The target is the archaeal large ribosomal subunit protein eL18.

Target sequence: MKRTGPTNPELQGLITELRKRGIAHDAALWKRIALDLERPTRQRRVVNLSRISRYSQENDVVVIPGKVLGAGSLSHKLTISAYQFSNGAKEKIEQAGGKVVPLLDLSKDAPKGKTIRIIG

Starting nanobody, numbered sequentially along the chain: QVQLVESGGGSVQAGGSLRLSCAASGNTFSIKMMGWFRQAPGKEREGVAALITSDGTTYYADSVKGRFTVSLDNAKNTVYLQMNSLKPEDTALYYCAADPVPIMDWRENPNAFRYWGQGTQVTVSA

In silico complex, binder last:
Amino acid sequence: MKRTGPTNPELQGLITELRKRGIAHDAALWKRIALDLERPTRQRRVVNLSRISRYSQENDVVVIPGKVLGAGSLSHKLTISAYQFSNGAKEKIEQAGGKVVPLLDLSKDAPKGKTIRIIG
Amino acid sequence: QVQLVESGGGSVQAGGSLRLSCAASGNTFSIKMMGWFRQAPGKEREGVAALITSDGTTYYADSVKGRFTVSLDNAKNTVYLQMNSLKPEDTALYYCAADPVPIMDWRENPNAFRYWGQGTQVTVSA
């Protein structure tokens, strides 16, 4: 029997919390992130650093509803939040002066006054 | 490069309707979020309505919900803002904006949008 939707308990928990966040704050974009994470694994978003760099600006907060790979480079300091990061991606983000934040933490305490972009 | 050109502004009496258009040209496939902002004299530019181009999901400021409708004609690369039951407080310069990615707090964050039109004036008399 083939499974539909996520089977990882940690991912399922994350999806549940992001949906609650979207409902409680009337923030439909959090519901969009949860929806993207529900995709089958083969359809889940995979984003490299060059794409993140192209669509972001210095000091942005970037949300990736999927996995970040270390291909390419970052030209500026970013706060990046995603479901998963390769070790190479984490290293390059930090080398550019940025940081990694878990999606759940960001959803609970989204920074005010900062641009939050969704890149996928 | 993306260019945005607004049209459809004008003067109407309170309770009236107007339809604004924003024609997009250039590299329009890269655009994932489009929206309408407005700026009244002496006030900050504020978000009015926005949509996600891939699936047409729409978002509205509380002040315009139920009165304004944003829509997209993919064949013409044109975003519309249908404004019904207009009030004098809707008087403003209306701008079309677009960005290659969705912006979470778009209403209060106009500076996040990469592309802007020149604006079209809407005046609502009592």

All structures and binding outcomes described here come from computation, not measurement.

The first mutant is V101T/M104I, in CDR3. V101 rests against target Y55 and R117, while M104 lies among target L29, W30, I116 and I118 and pairs its backbone with I116. The modelled interface improves, and this becomes the parent, the design on which further replacements are made. T101 keeps Y55 and adds a hydrogen bond to R117. I104 loses L29 but holds the other contacts, and neighbouring D105 settles against target I116. Either the new hydroxyl or the more rigid hydrophobic side chain could be responsible.

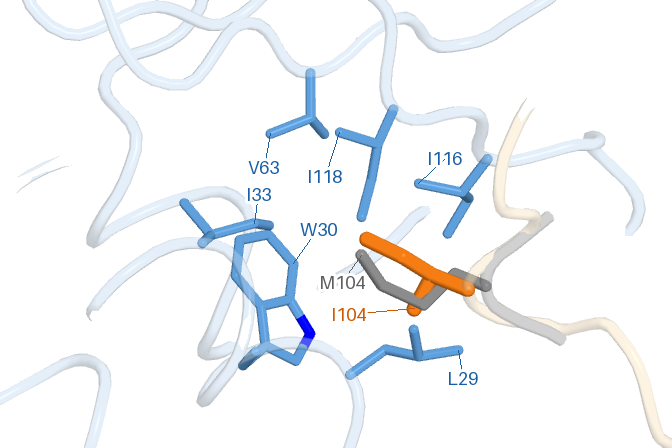
M104I among target L29, W30, I116 and I118, with the old side chain gray, the new one orange and the target's residues blue. In every panel, a dashed line is a polar contact in that particular model; a bond that most other predictions lack is treated as absent in the text.

I52F replaces a CDR2 isoleucine that leans on target R32. It is predicted to diminish binding sharply, and the parent stays. The phenylalanine keeps R32 and also reaches target L29, so lost contacts are not the explanation. The ring may be too bulky to sit comfortably against this helix.

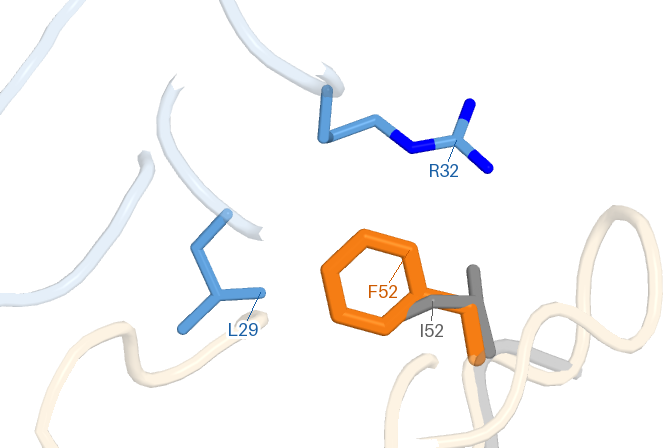
I52F beside target L29 and R32.

I52V shortens the same side chain against target R32. The modelled interface deteriorates, so I52 is retained. Valine still touches the arginine, but binder T57 loses its hydrogen bond to it. Taken with the phenylalanine result, this suggests that isoleucine is about the size needed to position R32 against CDR2.

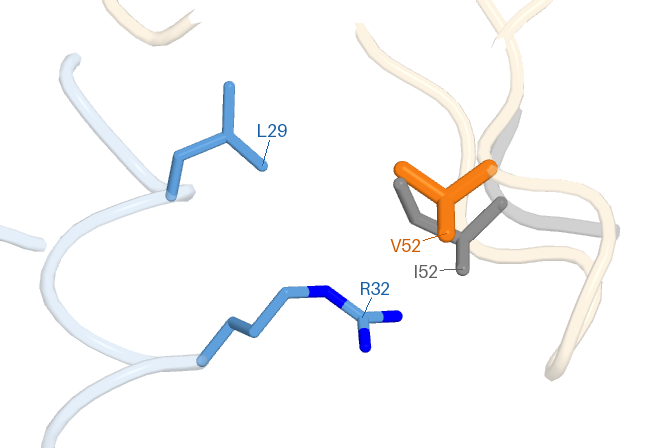
I52V beside target L29 and R32.

D105S/W106F/R107K alters a stretch of CDR3. D105 contacts target T115 and hydrogen-bonds to the I116 backbone, W106 grazes target L29, and R107 forms a salt bridge with target D26. Predicted binding diminishes, and the mutant is set aside. S105 only brushes I116, while F106 and K107 have no lasting partner. Binder T57, Y59 and I104 also lose interactions with target R32, L29 and W30, respectively. The smaller side chains seem to loosen the wider interface, though their effects cannot be separated.

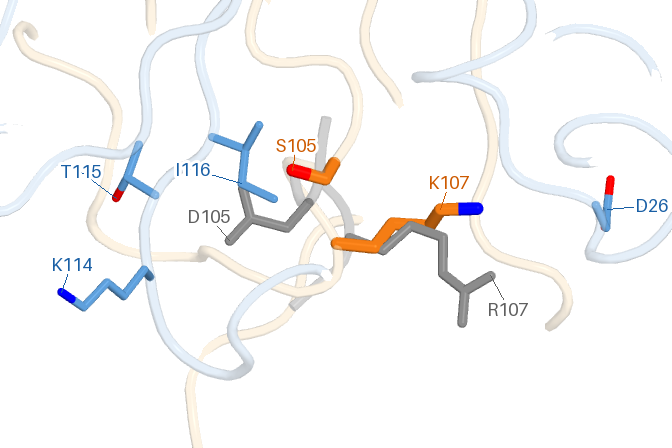
D105S and R107K near target D26, K114, T115 and I116.

In I52E/P100M/A112H, the original I52 touches target R32, P100 touches target Y55, and A112 sits on target T115 with its backbone hydrogen-bonded to R117. The modelled interface deteriorates severely, and none of these is kept. The nanobody can no longer be placed reliably on the target, leaving no contacts to show which replacement does the damage.

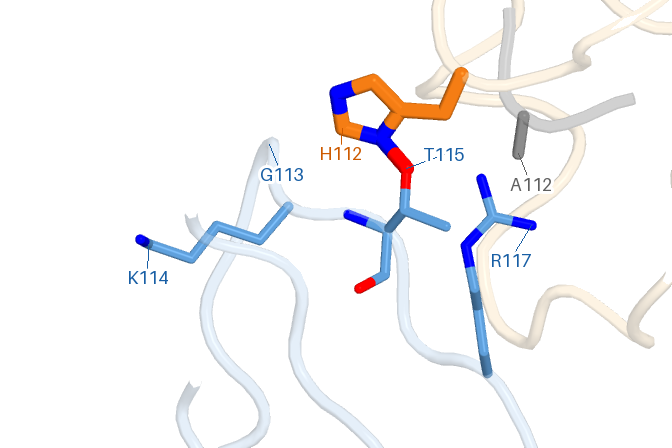
A112H with target G113, K114, T115 and R117.

P102L changes a proline that lies against target I118 and shares a backbone hydrogen bond with it. The replacement is predicted to boost binding and enters the parent. Leucine preserves both interactions, while binder T101 gains contact with target I119 and D105 eases away from target I116. Perhaps the loop adjusts to the target strand once the proline is gone, but the contacts at 102 offer no clear reason.

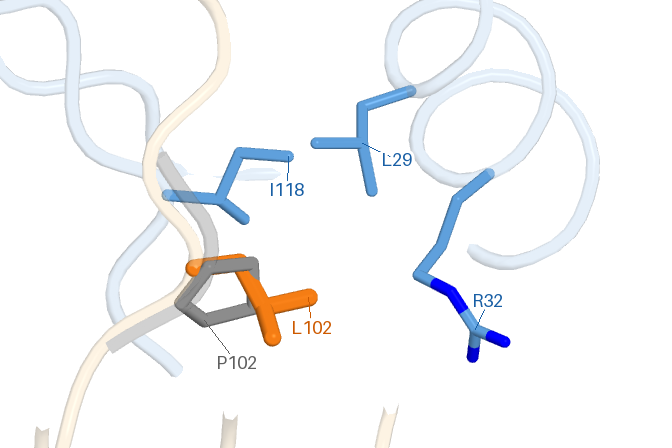
P102L near target L29, R32 and I118.

D55V/N109Y replaces two polar residues: D55, salt-bridged to target R32, and N109, hydrogen-bonded to target T115. Predicted binding diminishes greatly, and the parent stands. V55 hardly reaches the arginine. Y109 spreads over target G113, K114 and T115 and bonds to the G113 backbone, while binder I52 and R114 pick up target L29 and R54, respectively. Losing the salt bridge plausibly outweighs these gains, although the tyrosine may carry its own cost.

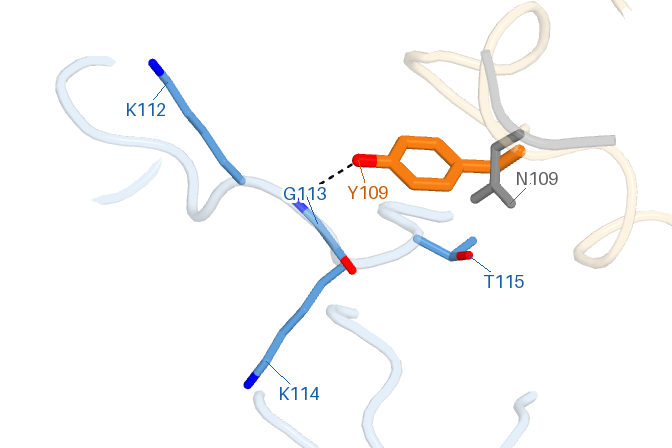
N109Y alongside target K112, G113, K114 and T115.

L102F puts a ring where leucine contacts target I118 and pairs with its backbone. Here the modelled interface deteriorates, so leucine remains. F102 keeps those interactions and extends to target L29 and R32. As at position 52, an aromatic ring may crowd this helix.

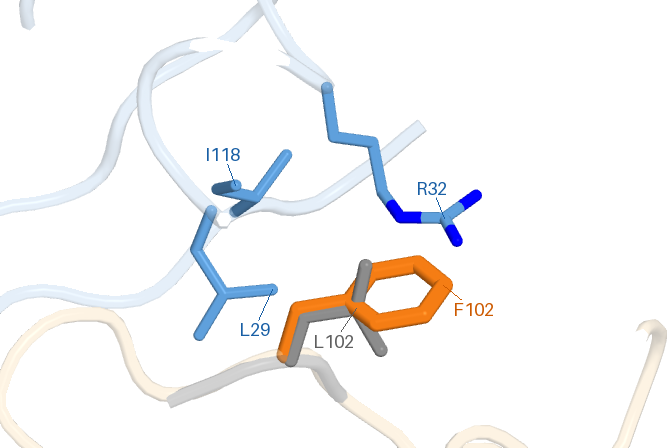
L102F with target L29, R32 and I118.

D105N neutralizes an aspartate that now only skims target K114, T115 and I116. The modelled interface improves, making this the parent. N105 nestles against T115 and I116 and hydrogen-bonds to the backbones of K114 and I116, although binder T101 loses target I119 and N109 loses its bond to T115. Unlike a carboxylate, an amide can donate hydrogen bonds as well as accept them, which probably suits this exposed main chain.

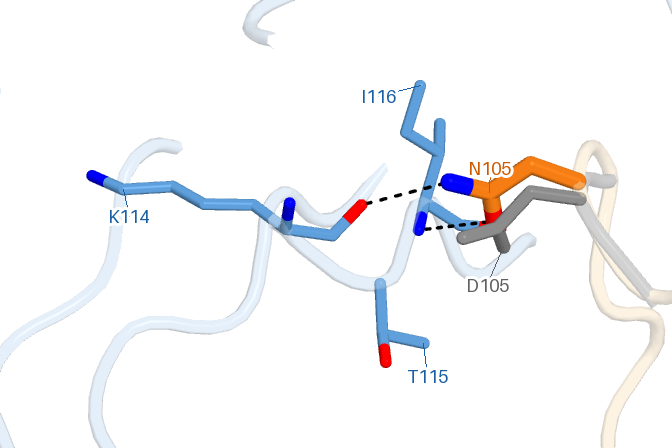
D105N alongside target K114, T115 and I116.

I52V/T101V/I104F changes I52 on target R32, T101 on target Y55 and R117, and I104 among target L29, W30, I116 and I118. This mutant is predicted to diminish binding substantially and is dropped. V52 scarcely meets R32, and V101 gains target I119 but cannot make threonine's hydrogen bond to R117. F104 keeps its backbone pairing yet trades W30 and I118 for target A27, suggesting that the ring fits the hydrophobic patch poorly. I52V was already unfavorable alone, so the cost may be shared.

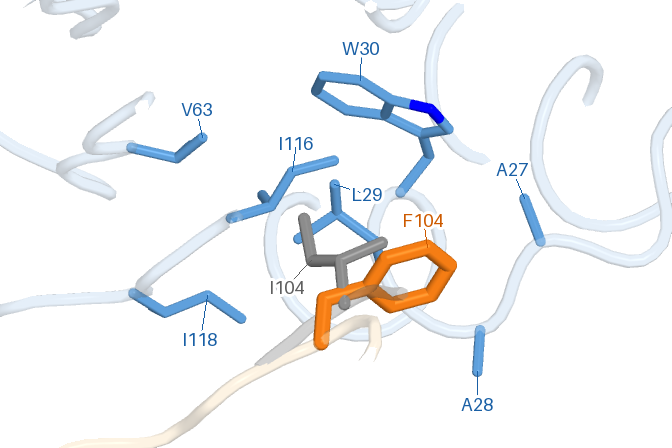
I104F amid target A27, L29, W30, I116 and I118.

Next is T57V/P100I/N109Q. In the parent, T57 has only a glancing contact with target R32, P100 lies on target Y55, and N109 lightly touches target K114 and T115. The combination is predicted to boost binding, and all three are carried forward. V57 and I100 make much the same contacts as before, whereas Q109 lies more fully against K114 and T115 and hydrogen-bonds to T115. Binder R114 also bonds to the Y55 backbone, though it approaches the like charge of target R117. Glutamine's longer reach is an appealing explanation, but it is not tested alone.

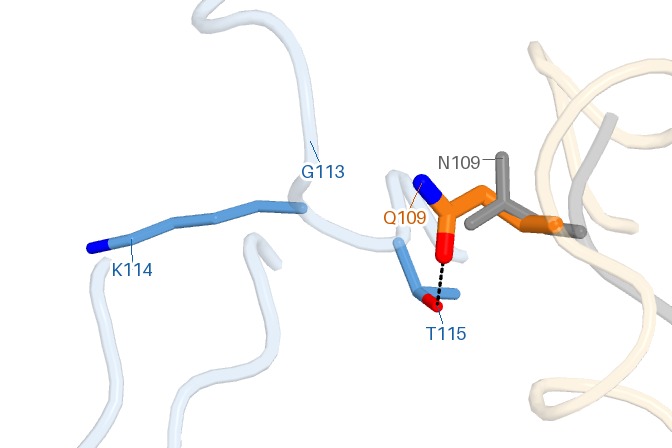
N109Q next to target G113, K114 and T115.

R114K replaces the binder arginine that bonds to the target Y55 backbone and sits near target R117. Predicted binding is essentially unchanged, and the parent keeps arginine. The lysine makes no persistent contact. Losing a hydrogen bond may be offset by relief of charge repulsion, or neither may matter much.

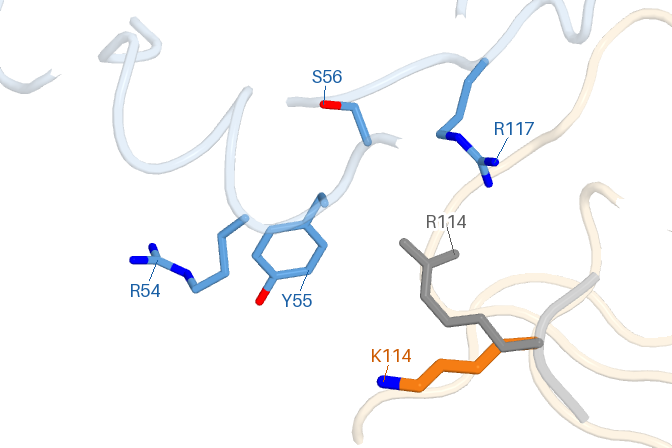
R114K near target R54, Y55, S56 and R117.

L102P restores the starting residue where leucine meets target I118 through side chain and backbone. The modelled interface holds about level, and L102 stays. Proline makes the same interactions. Leucine's earlier advantage therefore seems to depend on the surrounding sequence, which has since changed.

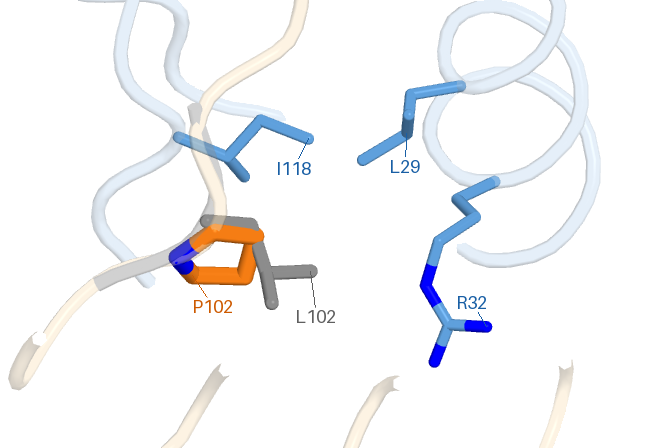
L102P with target L29, R32 and I118.

Y59W/D99E/T101D involves Y59, which covers target A28 and L29, and two partners of target R117: the salt-bridged D99 and the hydrogen-bonded T101, which also touches target Y55. The modelled interface deteriorates markedly, leaving the parent in place. W59 keeps tyrosine's partners, and both E99 and D101 form salt bridges with R117. However, D101 loses Y55, binder A112 loses its backbone bond to R117, and binder D62 approaches the similarly charged target D26. Extra negative charge around the arginine may not make up for disturbed packing and hydrogen bonding.

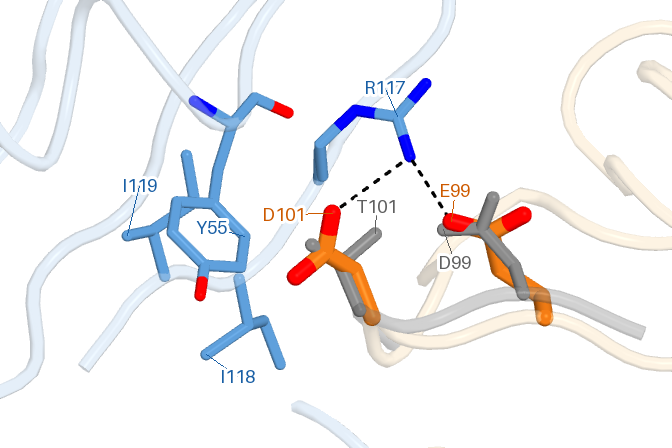
T101D and D99E with target Y55, R117, I118 and I119.

L102I/N105I changes the leucine on target I118 and the asparagine bonded to the backbones of target K114 and I116. Predicted binding diminishes steeply, and neither is adopted. I102 preserves leucine's contacts, and binder I104 gains target V63. I105 still touches I116 but loses the hydrogen bonds, while binder I103 and R114 let go of target T115 and Y55, respectively. The missing amide is the likeliest cause, though a β-branched residue at 102 could contribute.

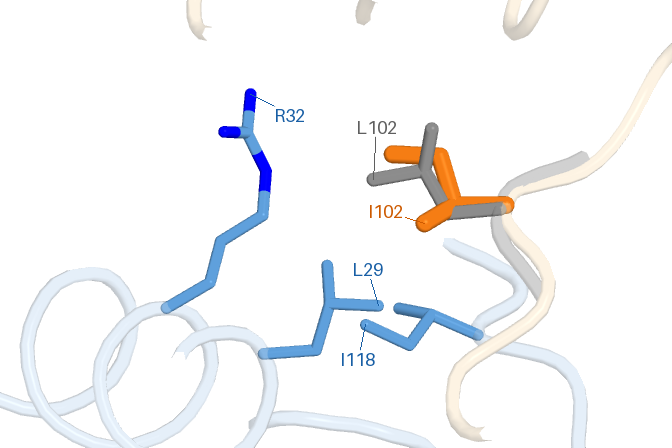
L102I near target L29, R32 and I118.

Y59R/A112P replaces the tyrosine over target A28 and L29 and the alanine that touches target T115 and bonds through its backbone to R117. The modelled interface deteriorates, and the parent is retained. R59 holds only A28, and P112 keeps the backbone bond but leaves T115. Binder Q109 shifts toward target G113, giving up K114 and its bond to T115. Poorer packing at both sites probably contributes.

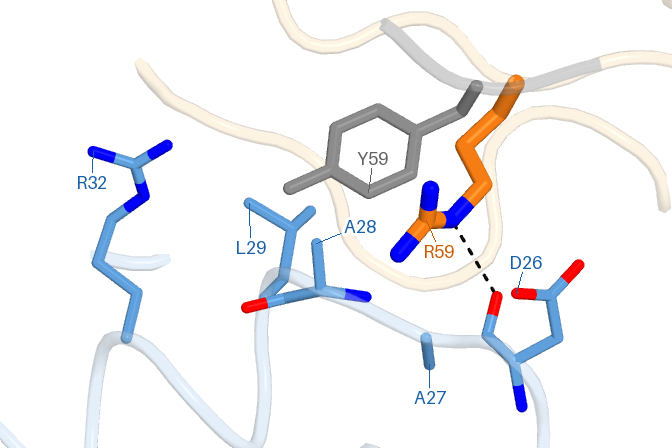
Y59R beside target D26, A27, A28, L29 and R32.

K32H replaces a CDR1 lysine lying near the like-charged target R51. There is little change in predicted binding, so the parent keeps K32. Histidine finds no stable partner, and any repulsion it relieves is presumably minor.

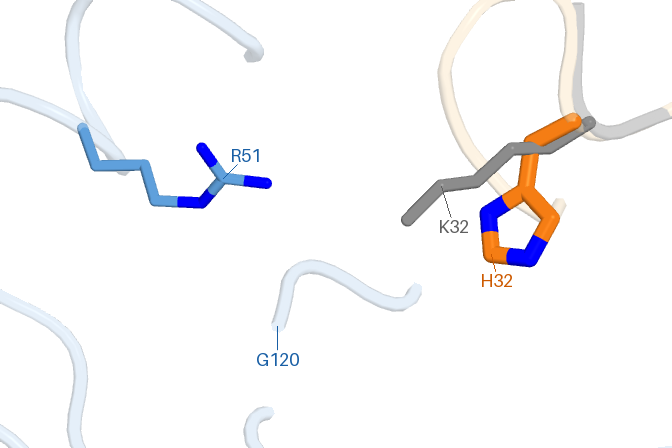
K32H with target R51 and G120.

The best design overall is T57V/P100I/V101T/P102L/M104I/D105N/N109Q. Its interface is modelled with confidence, and it is predicted to bind far better than the starting nanobody.

Final sequence: QVQLVESGGGSVQAGGSLRLSCAASGNTFSIKMMGWFRQAPGKEREGVAALITSDGVTYYADSVKGRFTVSLDNAKNTVYLQMNSLKPEDTALYYCAADITLIINWREQPNAFRYWGQGTQVTVSA

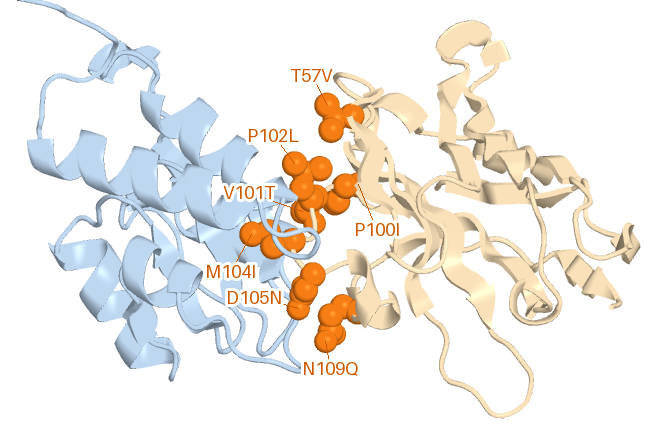
The final complex, with the target pale blue, the binder pale orange and side chains that differ from the start as orange spheres.

For this target, the predictions favor a CDR3 that runs along the target's I116 to I119 strand, with backbone hydrogen bonds from binder positions 102 and 104. The best design fits an aliphatic isoleucine at 104 against target L29, W30, I116 and I118. Asparagine at 105, bonding to the target backbone, has the clearest individual support. Around target R117 and Y55, the favored arrangement is aspartate at 99, a nonpolar residue at 100, threonine at 101 and a small alanine at 112, with glutamine at 109 reaching target T115. These choices, like I104, are tested only in combinations.

On the target helix, the predictions favor binder I52 and an acidic D55 against R32, with binder Y59 covering A28 and L29. Position 102 accepts leucine or, in the final context, proline, and binder positions 32 and 114 tolerate the replacements tried. The models disfavor phenylalanine at 52 or 102 and valine at 52, as well as combinations that put a ring at 104, remove the acid at 55 or the amide at 105, or add another acid beside target R117. Extra contacts alone do not improve predicted binding here; side-chain size and well-matched hydrogen bonds appear to matter more.